Mutating a minibinder against an ImmA/IrrE family metallo-endopeptidase

The target is an ImmA/IrrE family metallo-endopeptidase from Planococcaceae.

Target sequence: MSYTYNATEDYLNNFFQSIDIYSPQHLDLEEIAYRTGLSVLYMPTEAMNIKNTIILDERSTDAEQWQDFGHELCHALWHFGNQITMPMPYQVYQENKSNNFAQYACIPSFMLKQITLPDNENEAVWLIMETFGVTRPFAEKRLRQYIQNMIYG

Starting binder sequence: MGYIFRDSGLSPEDREKLERVVKRFFSRLRERGRIYNPTEEEIEEAIEDIEEEFGEDAEEAKEVFRDWVRELYN

This is the structural model for those sequences.
Amino acid sequence: MSYTYNATEDYLNNFFQSIDIYSPQHLDLEEIAYRTGLSVLYMPTEAMNIKNTIILDERSTDAEQWQDFGHELCHALWHFGNQITMPMPYQVYQENKSNNFAQYACIPSFMLKQITLPDNENEAVWLIMETFGVTRPFAEKRLRQYIQNMIYG
Amino acid sequence: MGYIFRDSGLSPEDREKLERVVKRFFSRLRERGRIYNPTEEEIEEAIEDIEEEFGEDAEEAKEVFRDWVRELYN
Repeated sequence: MSYTYNATEDYLNNFFQSIDIYSPQHLDLEEIAYRTGLSVLYMPTEAMNIKNTIILDERSTDAEQWQDFGHELCHALWHFGNQITMPMPYQVYQENKSNNFAQYACIPSFMLKQITLPDNENEAVWLIMETFGVTRPFAEKRLRQYIQNMIYG
Repeated sequence: MGYIFRDSGLSPEDREKLERVVKRFFSRLRERGRIYNPTEEEIEEAIEDIEEEFGEDAEEAKEVFRDWVRELYN
């Protein structure tokens, strides 16, 4: 069964390639920010984006901060005009501005595709959590998206 | 820890001081509903905080802060 990338996945494949990120061990929010010309500031407040600055909640866990970074990255790339060669298309922004971008950004499909996932759902979710540094609900949602695309895409 | 002043020329200690000022600046703006549109008076409040934190050595930090605010909001 083949896996066909949607528009968001295609954008992120090219985005990560443009900043030399190819594997889960490369997924480091501060390094991603550095390579894209974004700034990160930690404060005891909910995550937000102001132009090229992403504020992360210092009270949150590492996994929660990573997920919040993925969410705010959508807004930052759209508003900042992407300082690399891959500006974000309007369709990608409109489809993702609420919450879906983080799922693909924190757990990129081309990386997930390289992993042999166990047949047992709980084991697959745990492997995604460990590999990509995300929470269980986040990994569960991503796995459902991935399986659904694999079956119907 | 953030790194918003890493290219500024300030010492690591001075960058930490200025980052504390930035955190207070954003906290005040957020409380007042002006995080995206600070007034000149609010910018000057942060300048006063810099003078307090840095004392006689404040001039470089004030310049760095003003440049940063200009870049962020313009």

All structures and binding effects described here are computed predictions and may be mistaken.

Step 1. The binder receives M1L, I35M and L72F. M1 grazes target E30 and Y42, while I35 and L72 rest against target I50. The predicted effect is negative, and the starting design remains the baseline. No reliable binding geometry emerges for this variant, so contacts cannot explain the result.

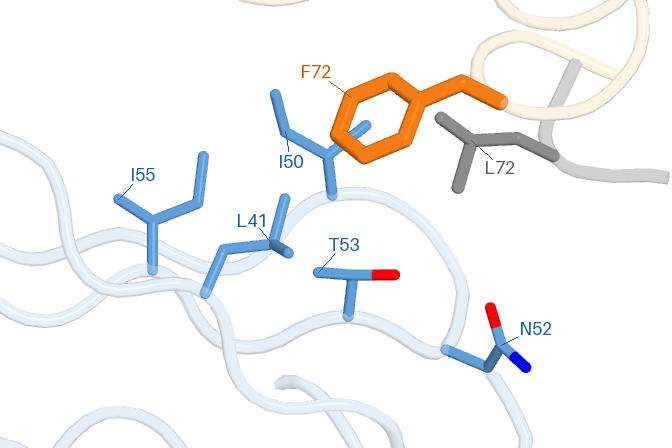
L72F near target I50, T53 and I55, with the old side chain gray, the new one orange and target residues blue. In every panel, a dashed line is a polar contact in that particular model; only those that persist from model to model count as bonds in the text.

Step 2. R30K alters a residue in the binder's first helix that hydrogen-bonds to target T45 and forms a salt bridge with target E46. The variant ranks better and becomes the baseline. Lysine keeps the salt bridge and lies against T45 without the hydrogen bond, suggesting that arginine's branched polar head is unnecessary here.

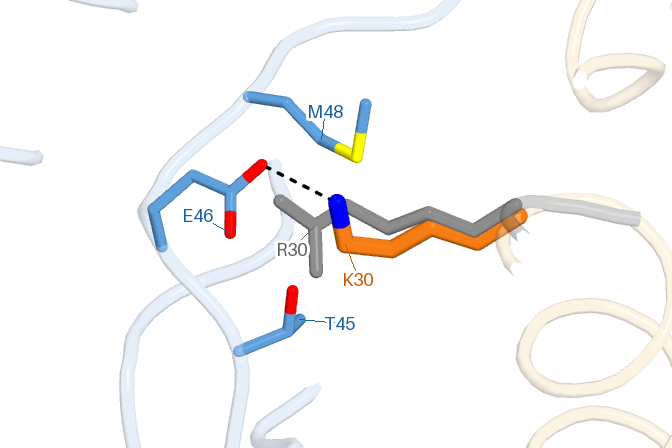
R30K beside target T45, E46 and M48.

Step 3. R15A, K30I and L72N come together. Binder R15 has no lasting target contact, K30 meets target T45 and E46, and L72 leans on target I50. The set is expected to enhance affinity greatly, and all three mutations enter the baseline. A15 stays out of contact, and I30 retains T45 but gives up the salt bridge. N72 hydrogen-bonds to the backbone and side chain of target T53, while binder Y73 now covers I50. Adding polar bonds while keeping I50 covered may explain the gain, though no mutation is tested alone.

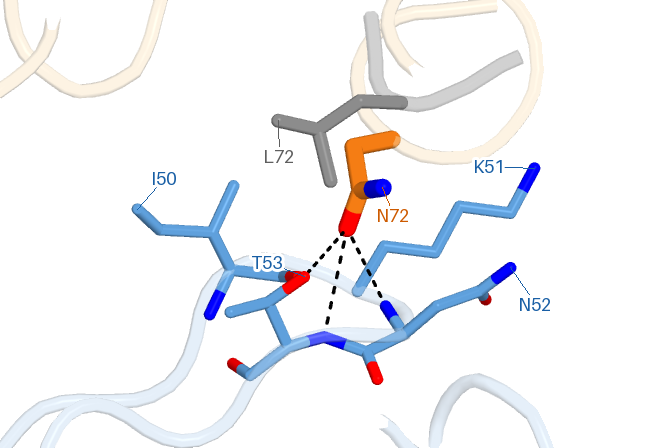
L72N among target I50, K51, N52 and T53.

Step 4. I30R and N72L restore starting residues, alongside E71A. Binder I30 rests on target T45, E71 brushes target K51 and N52, and N72 bonds to target T53. This variant is predicted to bind far worse than the baseline. R30 hydrogen-bonds to T45, A71 only skims K51, and binder I35 gains target M48. L72 returns to target I50, abandoning the T53 bonds, which is a plausible part of the cost.

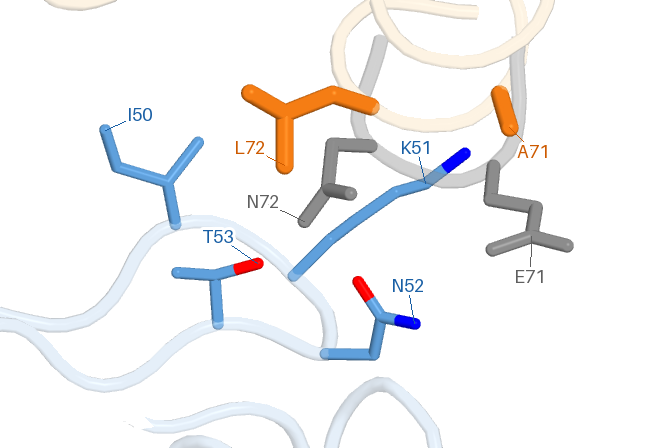
N72L and E71A near target I50, K51, N52 and T53.

Step 5. The mutations are E19G, Y36E and E71A. Binder E19 lies against target L41, Y36 against target I50, and E71 lightly against target K51 and N52. Together they are predicted to destabilize the complex strongly and are discarded. G19 and E36 scarcely reach their partners, and binder I30 leaves target T45. Thinner cover of the hydrophobic residues probably outweighs a new hydrogen bond from the A71 backbone to N52 and a salt bridge from binder R6 to target E31.

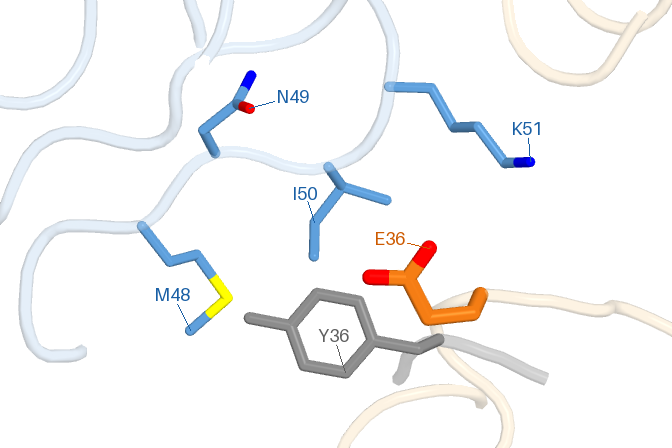
Y36E near target M48, N49, I50 and K51.

Step 6. K23I replaces a binder lysine that lies across target L41 and M43 and hydrogen-bonds to the backbone of target Y42. The predicted effect is strongly negative, so K23 stays. Isoleucine preserves both nonpolar contacts, but its side chain cannot donate a hydrogen bond. Lysine probably suits this exposed strand because it combines a hydrocarbon stem with a polar tip.

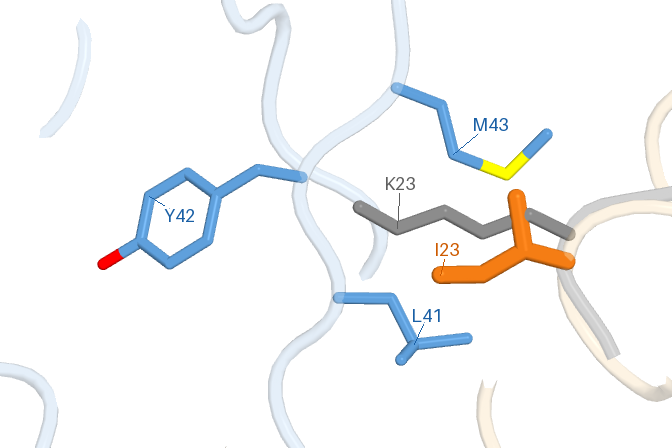
K23I beside target L41, Y42 and M43.

Step 7. Y3F removes the hydroxyl from a binder tyrosine that contacts target E30 and hydrogen-bonds to the backbone at target E30 and Y34. The variant ranks about the same, and the baseline is retained. F3 loses those interactions and merely brushes target V40, so the bonds appear to contribute little, perhaps because water can replace them.

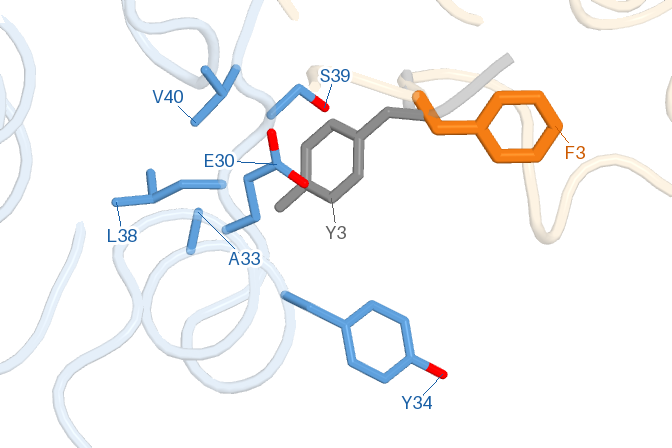
Y3F near target E30, Y34 and V40.

Step 8. D7N, E19R and N72D affect the binder's hydrogen bond to target Y34, its contact with target L41 and its bonds to target T53, respectively. The combination is expected to reduce affinity sharply and is dropped. N7 and R19 hardly touch their partners. D72 still bonds to T53 but not to its backbone, possibly because aspartate lacks asparagine's donor group. Binder R6, I30 and N74 also lose contacts. New backbone pairing of binder G2 with target L38 and V40, and packing of Y3 on target Y42, apparently cannot compensate.

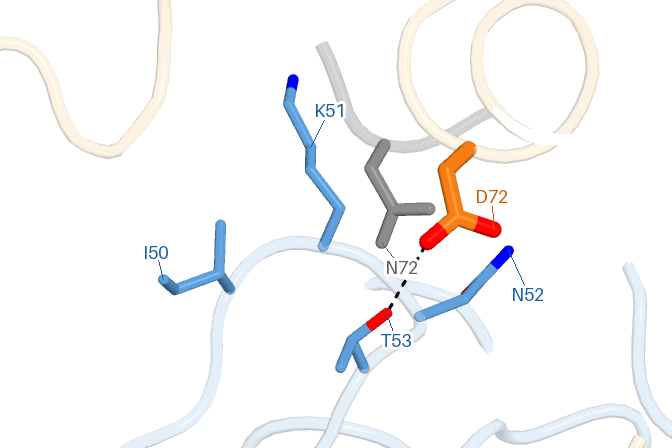
N72D among target I50, K51, N52 and T53.

Step 9. K23P changes the binder lysine spanning target L41, Y42 and M43. The variant ranks far worse and is set aside. P23 only grazes M43, binder E19 leaves L41, and N72 loses a bond to target T53, although R6 gains one to the backbone of target Y34. Besides lacking lysine's donor, proline likely distorts the first helix.

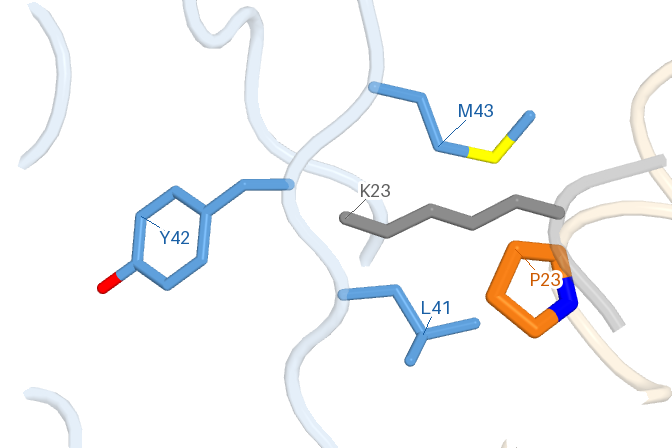
K23P beside target L41, Y42 and M43.

Step 10. N74Q lengthens the binder's terminal residue, whose backbone hydrogen-bonds to target K51. The predicted effect is neutral, and N74 is kept. Q74 makes only glancing contact with K51, suggesting that this bond at the chain's end matters little.

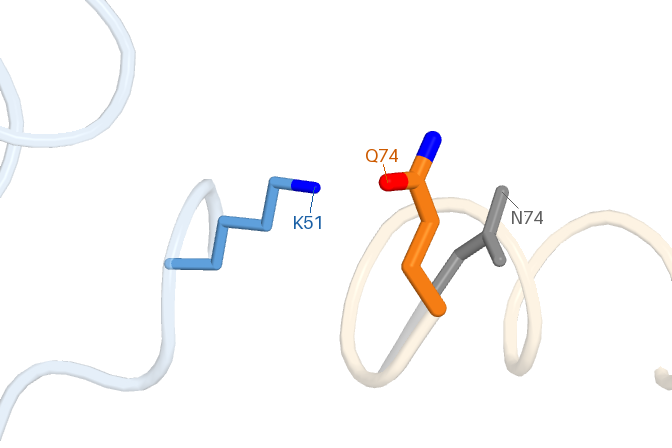
N74Q next to target K51.

Step 11. K23V puts a short, branched side chain where binder K23 meets target L41, M43 and the Y42 backbone. Predicted binding is much worse, and the baseline stands. Like isoleucine, valine keeps the nonpolar contacts without the Y42 bond, and binder N74 also releases target K51. Hydrophobic contact alone again seems insufficient at position 23.

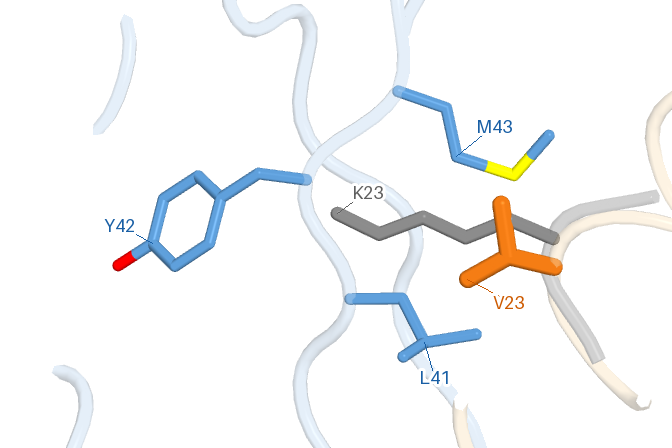
K23V beside target L41, Y42 and M43.

Step 12. D7E, I35V and N72H are combined. Binder D7 bonds to target Y34, I35 touches target I50, and N72 bonds to target T53. The set is predicted to destabilize the complex greatly and is not adopted. V35 keeps I50, but E7 hardly reaches Y34, and H72 leans on target K51 instead of T53. Binder Y36 gains a bond to the backbone of target N49, while I30 and N74 lose contacts. The missing Y34 and T53 bonds are likely contributors.

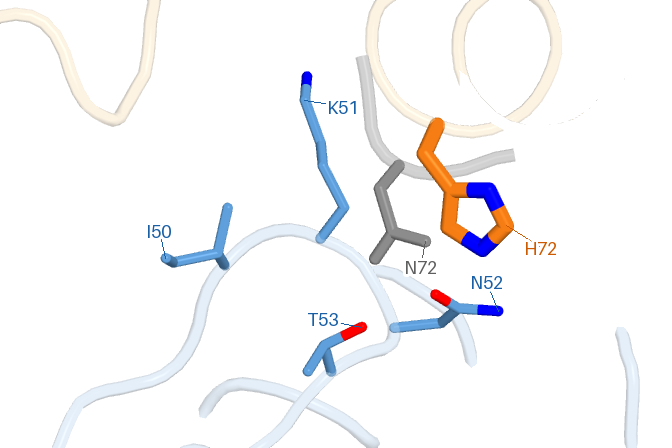
N72H among target I50, K51, N52 and T53.

Step 13. The binder takes R6H, F26W and E71Y. R6 rests on target Y34, F26 sits among target L41, M43, I50 and I55, and E71 skims target K51 and N52. The variant ranks worse, leaving the baseline unchanged. H6 keeps Y34, W26 additionally reaches target T53, and Y71 lies against N52. However, binder I4 leaves target S39, Y73 leaves I50, and N72 loses a T53 bond. The larger rings may displace neighboring contacts.

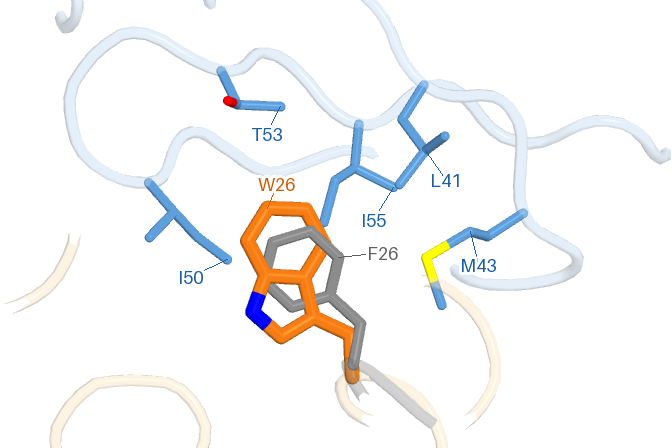
F26W among target L41, M43, I50, T53 and I55.

Step 14. D7A removes the binder carboxylate that hydrogen-bonds to target Y34. The mutation is expected to reduce affinity and is not kept. A7 has no lasting target contact, and binder K23 loses its bond to target Y42, though Y3 gains one to target E30. Aspartate may help position the binder by accepting a bond from the Y34 hydroxyl.

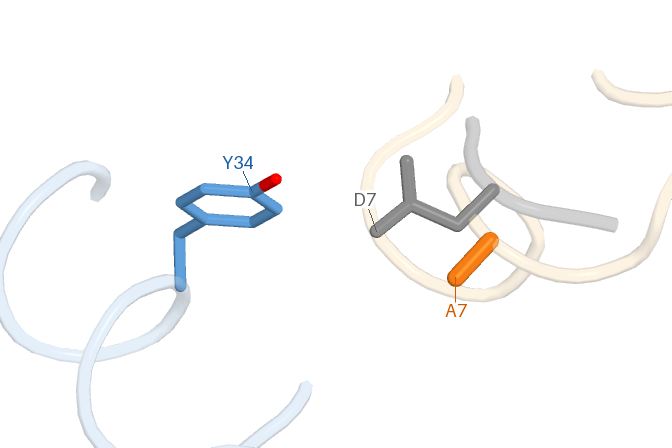
D7A next to target Y34.

Step 15. D7E, I30V and E71M alter binder residues that respectively bond to target Y34, rest on target T45 and brush target K51 and N52. The predicted effect is strongly negative, and the baseline holds. E7 retains the bond, M71 remains peripheral, and V30 nearly loses T45. Valine's shorter reach may contribute, but the contacts do not explain so large a decline.

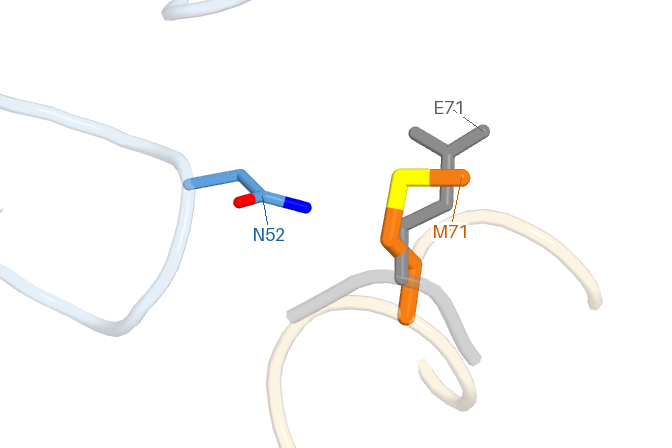
E71M next to target N52.

Step 16. E19D shortens the binder side chain lying against target L41. The variant is predicted to bind worse, so glutamate stays. D19 has no persistent target contact, and binder N72 loses a bond to target T53. Since the charge is unchanged, glutamate's extra methylene, or its greater preference for helices, probably matters.

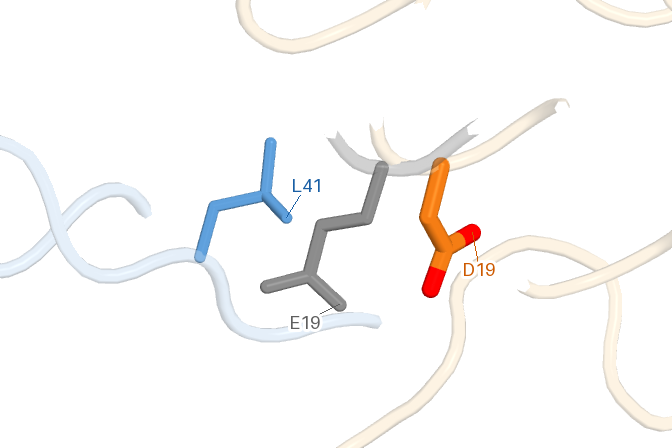
E19D next to target L41.

Step 17. S27A, E31R and W68F are introduced. Binder S27 grazes target M43, E31 has no lasting target contact, and W68 grazes target T53. The set is predicted to stabilize the complex greatly and becomes the baseline. A27 still skims M43, R31 remains out of contact, and F68 lightly touches target S39 and T53. Binder I4 gains target V40. These modest contact changes do not explain the gain; a steadier helix or better internal packing is possible, but no mutation can be credited individually.

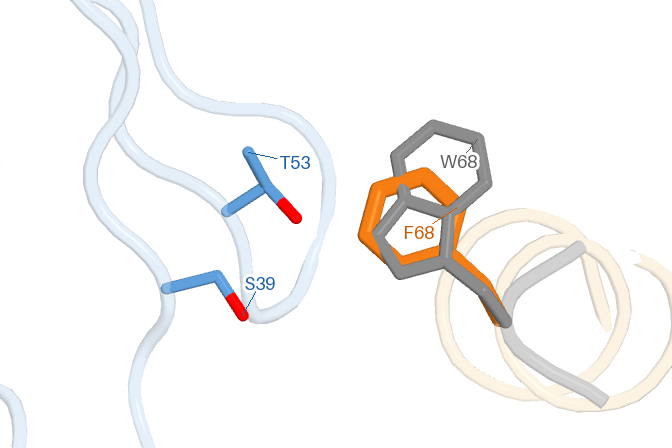
W68F near target S39 and T53.

The best design overall comes from step 17 and carries R15A, S27A, R30I, E31R, W68F and L72N. It ranks far better than the start, with a confidently predicted interface.

Final binder sequence: MGYIFRDSGLSPEDAEKLERVVKRFFARLIRRGRIYNPTEEEIEEAIEDIEEEFGEDAEEAKEVFRDFVRENYN

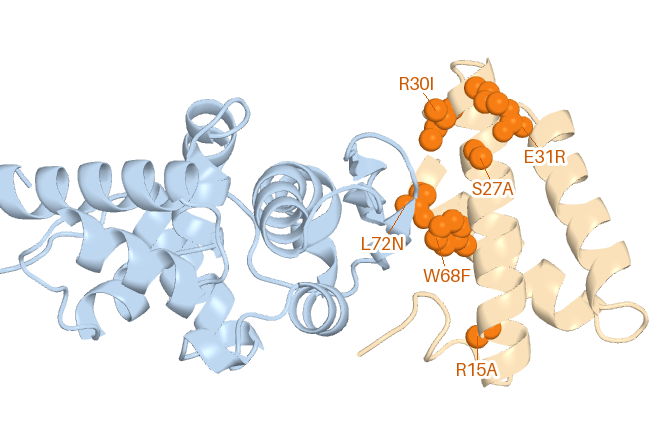
The final complex, with the target pale blue, the binder pale orange and side chains that differ from the start as orange spheres.

The predictions favor a binder that covers the target's hydrophobic strands and hydrogen-bonds along their edges. Binder F26 sits on target L41, M43, I50 and I55, flanked by nonpolar contacts from I35 and Y73 to target I50, I4 to target S39, V40 and L41, and I30 to target T45 and M48. The best single-mutation evidence supports lysine at binder position 23, long enough to cross L41 and M43 and bond to the Y42 backbone, glutamate at 19 to reach L41, and aspartate at 7 to bond to target Y34. Asparagine at 72, bonding to target N52 and T53, is also favored, though tested only in combinations.

The predictions disfavor isoleucine, valine or proline at binder position 23, aspartate at 19 and alanine at 7. With less certainty, they discourage enlarging F26 or replacing N72. They tolerate phenylalanine at 3 and glutamine at 74, and do not require a salt bridge to target E46.